Nanobody edits against an XRE-family regulator from Alkaliphilus

A lysine near the end of a helix gave this site its character, offering a positive charge beside a hydrophobic patch and an exposed glutamate. The target was the helix-turn-helix domain of an XRE-family DNA-binding transcriptional regulator from Alkaliphilus. All structures and outcomes here were computed, and none was confirmed by experiment.

Target: MNFSARLKILRERKGLRQEDLALILNISRQAISNYEQGTRFPKDENLLITIADFFEVSTDYLLGRDYFPTELKKLVKDNDVTYEARKKSLIKQLTNRAEKLPEELIQRLISLLEALPSD

Starting nanobody: QVKLEESGGGLVQAGGSLRLSCAASGSTFTLGSMGWFRQAPGKEREFVADITRRSGRTYYADSVKGRFTIYRDNYKNTVYLQMNSLKPEDTAVYYCNAFDSYTIGNYWGQGTQVTVSS

Numbering runs sequentially along each chain, with no antibody scheme. Every edit was in the nanobody, and each mutant was built on and compared with the running best, initially the starting design.

The first mutant combined Phe29Val in CDR1 with Arg54Pro in CDR2. Phe29 had grazed target Arg86, while Arg54 lay against target Asp78 and made a backbone hydrogen bond to target Glu56. It was a far poorer predicted binder and could not be placed reliably. Proline may have distorted CDR2, though either edit could have contributed.

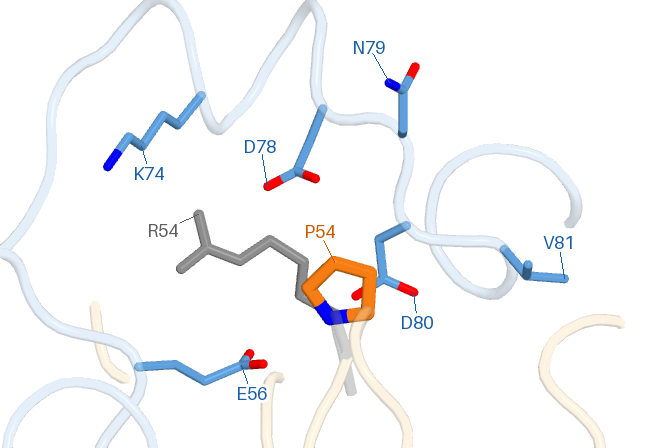
Arg54Pro on the earlier pose near target Glu56, Lys74 and Asp78, with the old side chain gray, the new one orange and target residues blue. These views use one predicted model apiece and draw its polar contacts as dashes; the text counts only contacts that most of the models share.

Next came Arg53Lys in CDR2 and Asn106Gln in CDR3. Arg53 had only brushed target Glu56, whereas Asn106 touched target Lys14 and hydrogen-bonded to the backbone of target Arg13. These conservative swaps gave a much poorer predicted binder. No dependable pose emerged to explain why.

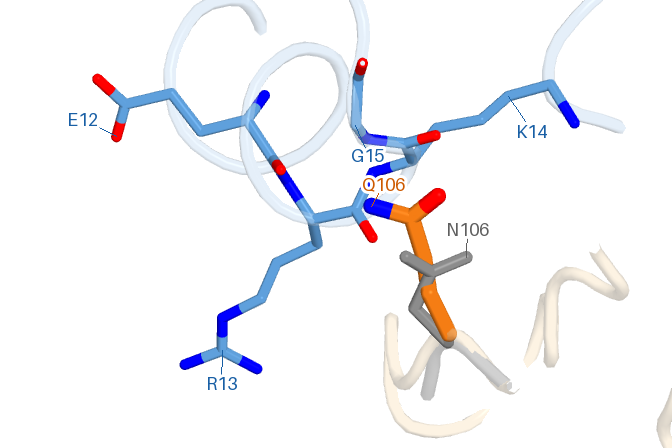
Asn106Gln on the earlier pose, beside target Arg13 and Lys14.

Gly32Arg in CDR1 and Asp50Phe in CDR2 replaced a glycine whose backbone bonded to target Glu56 and an aspartate salt-bridged to target Lys14. The mutant was a far poorer predicted binder, with an uncertain pose. Phenylalanine cannot balance a lysine's charge, and arginine may not have fitted in the glycine's space.

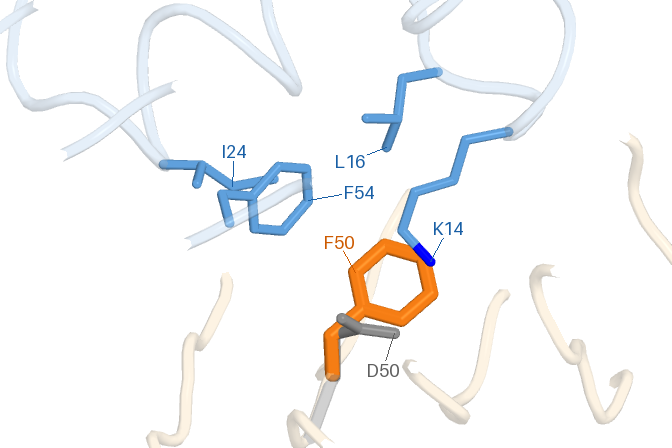
Asp50Phe on the earlier pose, near target Lys14, Leu16 and Phe54.

Phe29Asp came with Tyr59Leu, which removed a CDR2 ring resting on target Ile24 and Phe54. The result was a much poorer predicted binder without a settled position. Leucine is hydrophobic too, but perhaps could not cover the patch as a broad ring did.

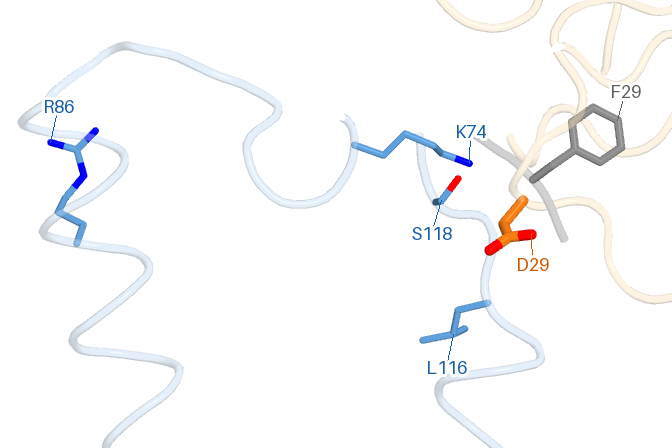
Phe29Asp with target Lys74 and Arg86.

Phe29Gln and Gly32Arg both altered CDR1, at its light contact with target Arg86 and its backbone bond to target Glu56. This was also a far poorer predicted binder, and its placement was unreliable. Gly32Arg had now fared badly with different partners, suggesting little room there.

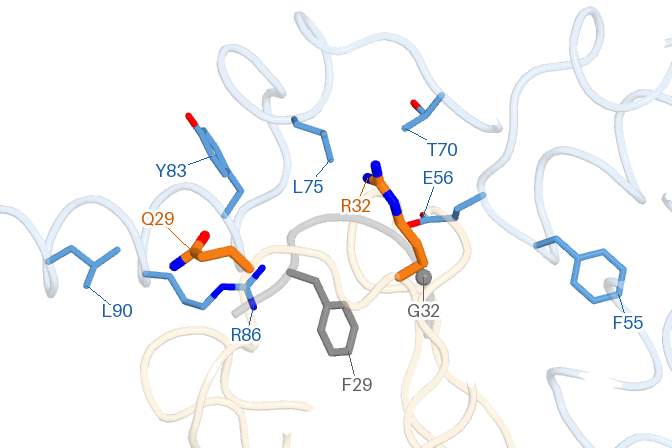
Phe29Gln and Gly32Arg on the earlier pose, near target Glu56 and Arg86.

Arg57Tyr replaced a CDR2 salt bridge to target Asp53, and Phe99Ser replaced a CDR3 ring nestled against target Arg13, Lys14 and Phe55. A far poorer predicted binder resulted, with no trustworthy pose. Arginine and lysine have greasy stems, and serine probably left them uncovered, although the lost charge could also have mattered.

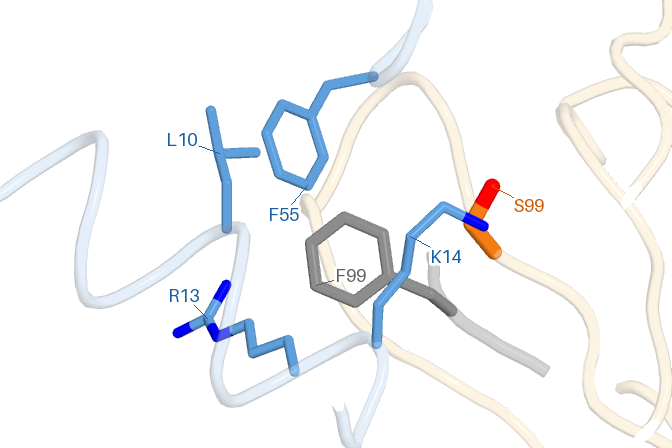
Phe99Ser with target Leu10, Arg13, Lys14 and Phe55.

Thr28Gly, at a CDR1 position with no regular target contact, was paired with Arg53His at the fringe of target Glu56. The mutant was a poorer predicted binder. In a shifted pose, His53 gained a backbone bond to Glu56, while nanobody Leu31 left target Thr70 and Leu75. Contacts were both gained and lost, leaving the cause unclear.

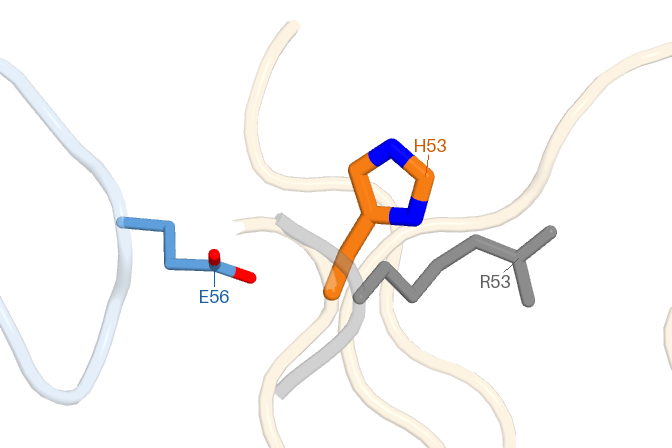
Arg53His beside target Glu56, with the old binder laid onto the new pose.

Leu31Gln changed a CDR1 residue touching target Thr70, Lys74 and Leu75, and Tyr59Ile changed the ring over target Ile24 and Phe54. Together they made a much poorer predicted binder that could not be positioned with confidence. Isoleucine, like leucine, may have been too small to stand in for the tyrosine.

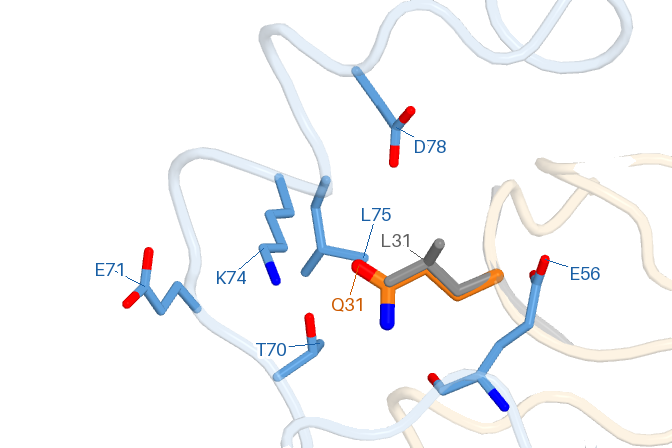
Leu31Gln on the earlier pose, near target Thr70, Lys74 and Leu75.

Thr28Ile altered the non-contacting threonine, and Ser55Asn altered a CDR2 serine with a backbone bond to target Glu56. The mutant was neither a better nor a poorer predicted binder to any real degree, so the running best stayed. Ile28 skimmed target Thr82 and Arg86, and Asn55 kept only faint contact with Glu56. Both positions seemed peripheral.

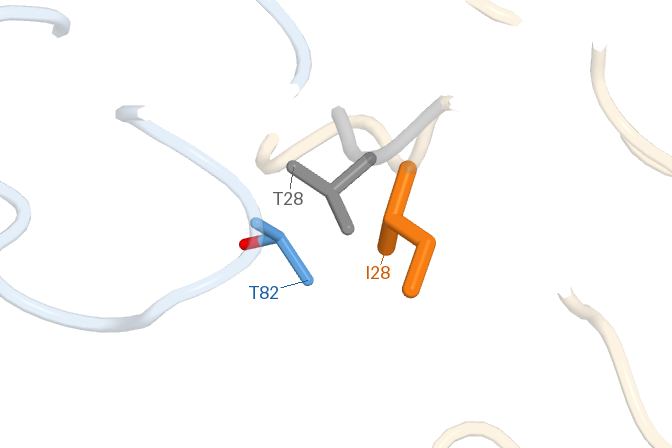
Thr28Ile near target Thr82, with the old binder laid onto the new pose.

Ser33Pro in CDR1 was tried with Asn106Gly. Ser33 had hydrogen-bonded to target Lys14, and Asn106 to the backbone of target Arg13. This pair gave a far poorer predicted binder and no reliable pose. Removing both polar side chains at once, with nothing to compensate, may have loosened the hold on that helix.

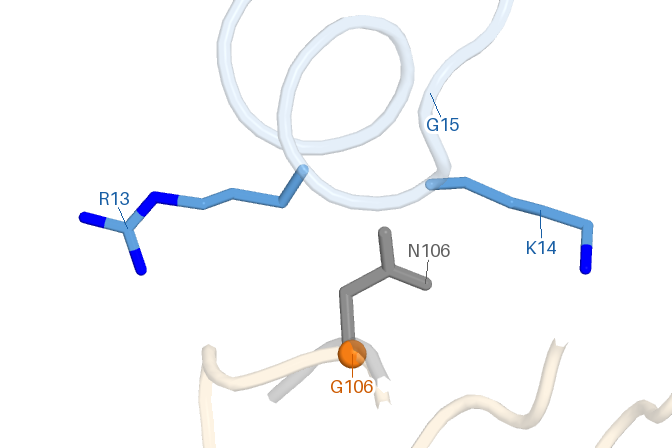
Asn106Gly on the earlier pose, beside target Arg13, Lys14 and Gly15.

Ser33Asp and Thr52Lys put charges in place of hydroxyls that had bonded to target Lys14 and Glu56, respectively, the threonine from CDR2. The mutant was a poorer predicted binder, and its pose was uncertain. The charges looked complementary, but burying them may have cost more than pairing them returned.

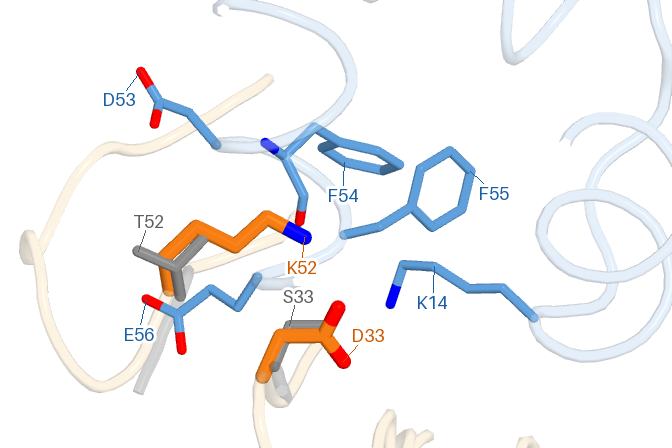
Thr52Lys and Ser33Asp on the earlier pose, near target Lys14 and Glu56.

Phe29Trp enlarged the ring near target Arg86, while Tyr59Asp put an acid over target Ile24 and Phe54. Here was another far poorer predicted binder with no settled pose. A carboxylate suits a hydrophobic patch badly, and every Tyr59 replacement had now accompanied a large drop.

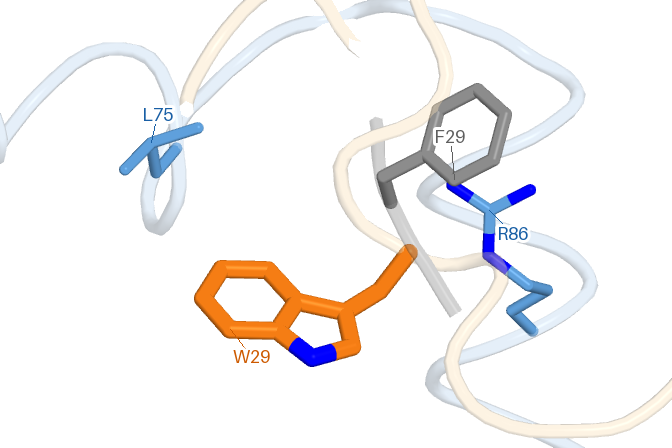
Phe29Trp on the earlier pose, near target Leu75 and Arg86.

Phe29Leu shrank that same ring, and Ser101Thr added a methyl to a CDR3 serine bonded to the backbone of target Phe55 and Glu56. It was a poorer predicted binder. The pose moved, Leu29 lost contact, and Thr101 touched Glu56 without the hydrogen bonds. The methyl may have misaligned the hydroxyl, and new bonds elsewhere apparently did not compensate.

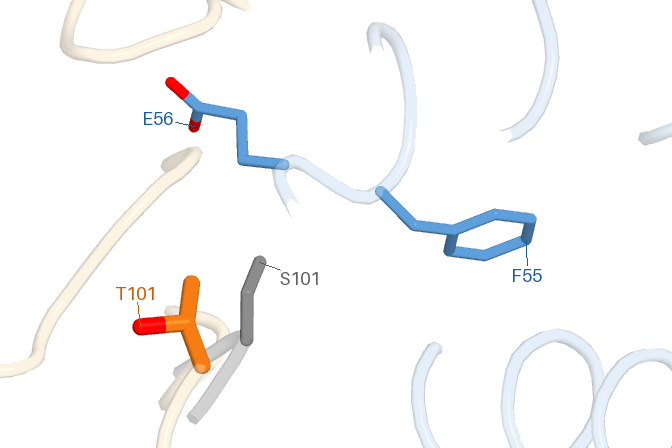
Ser101Thr beside target Phe55 and Glu56, with the old binder laid onto the new pose.

Leu31Val shortened the side chain on target Thr70, Lys74 and Leu75, and Arg53Pro replaced the arginine skimming target Glu56. The outcome was a much poorer predicted binder, not reliably placed. Proline's restricted backbone may have upset CDR2, but the edits were not separated.

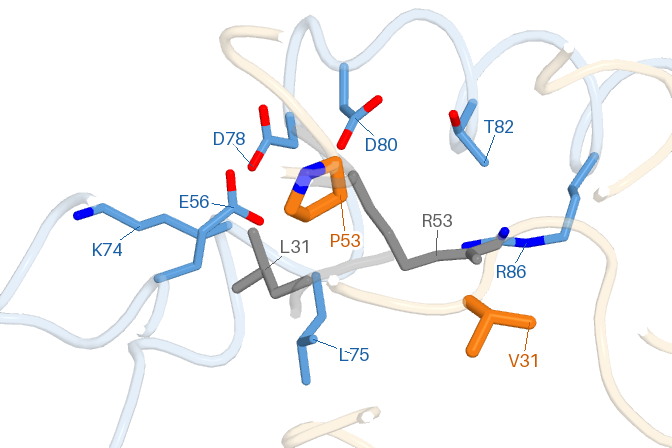
Leu31Val and Arg53Pro on the earlier pose, near target Glu56, Lys74 and Leu75.

Arg54Asn changed the residue by target Glu56 and Asp78, and Phe99Leu changed the ring against target Arg13, Lys14 and Phe55. This mutant was a poorer predicted binder with a doubtful pose. The drop was smaller than in the Phe99Ser mutant, consistent with leucine retaining some hydrophobic cover, though the accompanying edits differed.

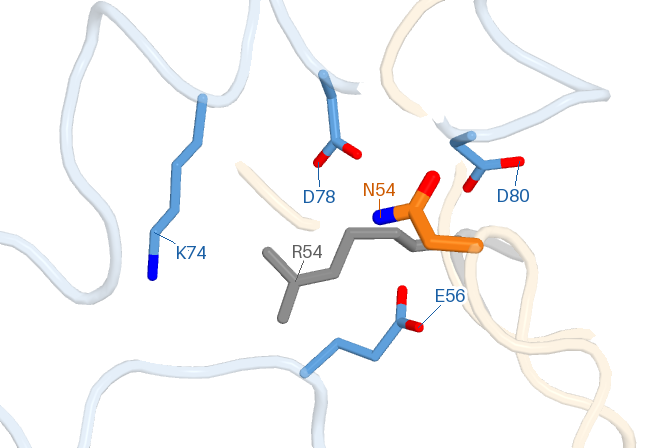
Arg54Asn on the earlier pose, near target Glu56, Lys74 and Asp78.

Phe29Ser and Ser33Pro replaced the ring grazing target Arg86 and the hydroxyl bonded to target Lys14. The mutant was a better predicted binder and became the running best, carrying both edits forward. Ser29 made no regular contact, while Pro33 sat against target Phe55 and Glu56. As the pose shifted, nanobody Asn97 bonded to Lys14 and Phe99 reached target Leu10, though Leu31 lost contacts. Proline plausibly supplied a compact hydrophobic surface while Asn97 took over the serine's role. Unlike the earlier Ser33Pro mutant, this one kept Asn106, but it also had Ser29, so the credit could not be divided.

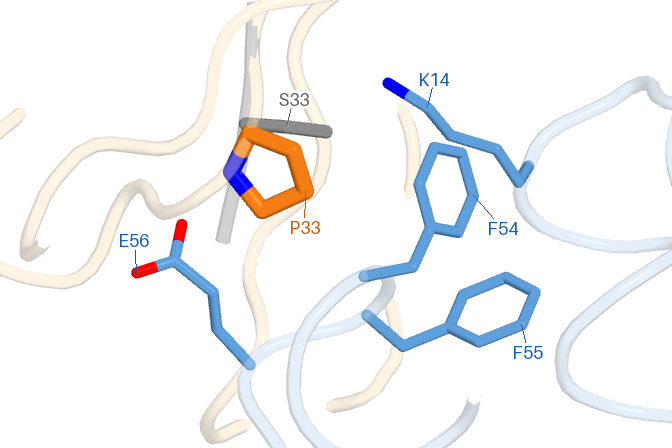
Ser33Pro among target Lys14, Phe55 and Glu56, with the old binder laid onto the new pose.

On that background, CDR3 received Tyr102Phe and Asn106Gly. Tyr102 now had no consistent contact, while Asn106 still bonded to the backbone of target Arg13. The mutant was a far poorer predicted binder, with no dependable pose. Losing that bond without a replacement was a plausible cause, although the tyrosine hydroxyl might have mattered too.

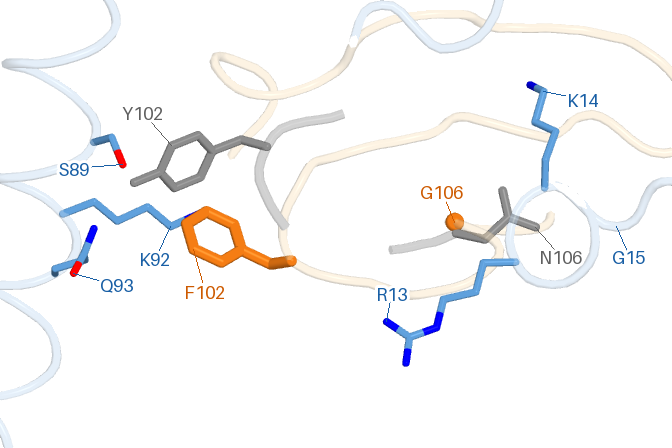
Tyr102Phe and Asn106Gly on the earlier pose, with target Arg13, Lys14 and Lys92.

Asp50Ser and Arg54Tyr replaced residues that, in this pose, formed salt bridges with target Lys14 and Glu56, respectively. A poorer predicted binder resulted. Ser50 still touched target Phe54 and Tyr54 kept the backbone bond to Glu56, but both salt bridges were gone, which probably explained the decline.

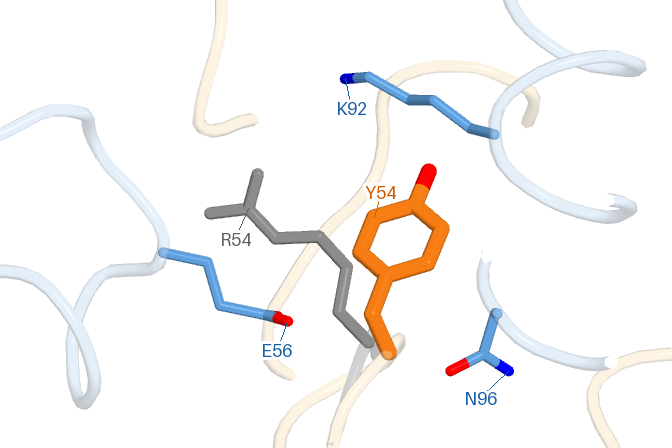
Arg54Tyr with target Glu56, Lys92 and Asn96, the old binder laid onto the new pose.

Gly105Glu and Asn106Gly changed adjacent CDR3 residues, a glycine with no steady contact and the asparagine against target Arg13 and Lys14. This was a better predicted binder and became the running best. Glu105 formed a salt bridge with target Lys74, while Gly106 only brushed Arg13. Since earlier Asn106Gly mutants had fared badly, the new charge pair likely made the difference, perhaps helped by keeping a flexible glycine next door. Gly105Glu was never tried alone.

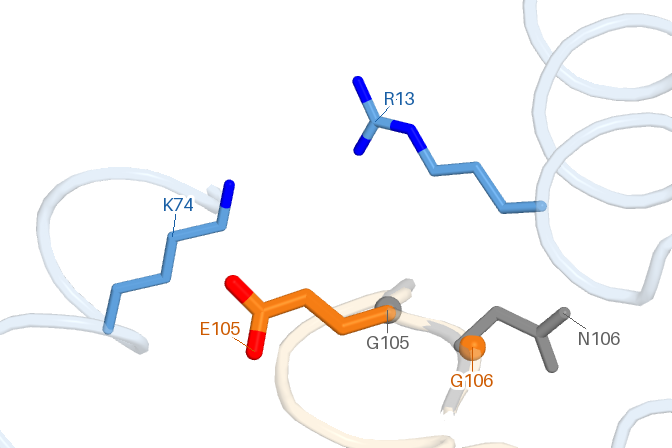
Asn106Gly and Gly105Glu near target Arg13 and Lys74, with the old binder laid onto the new pose.

The overall best carried Phe29Ser, Ser33Pro, Gly105Glu and Asn106Gly. It was a far better predicted binder than the start, with a confidently modelled interface.

Final nanobody: QVKLEESGGGLVQAGGSLRLSCAASGSTSTLGPMGWFRQAPGKEREFVADITRRSGRTYYADSVKGRFTIYRDNYKNTVYLQMNSLKPEDTAVYYCNAFDSYTIEGYWGQGTQVTVSS

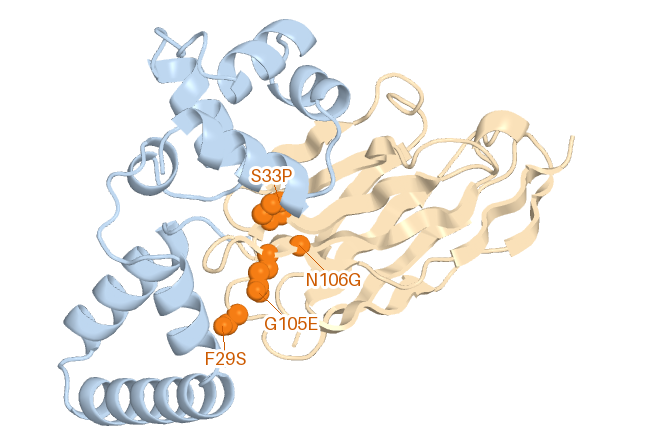
The final complex, with the target pale blue, the nanobody pale orange and side chains differing from the start as orange spheres.

The predictions favored surrounding target Lys14 with an acid at nanobody position 50, a polar partner at Asn97 and an aromatic ring at Phe99. They favored Tyr59 over target Ile24 and Phe54, next to the unedited framework rings Phe37 and Phe47 on target Leu16. Around target Phe55 and Glu56, the preferred arrangement was a compact Pro33, a small hydroxyl at Ser101 and backbone bonds from CDR2. Nanobody Glu105 and Asp100 supplied acids for target Lys74 and Lys77. With the caveat that edits always came in pairs, the predictions argued against bulk at position 32, proline at 53 or 54, smaller replacements for Tyr59 or Phe99, neutralizing Asp50, and giving up Asn106 without a compensating contact.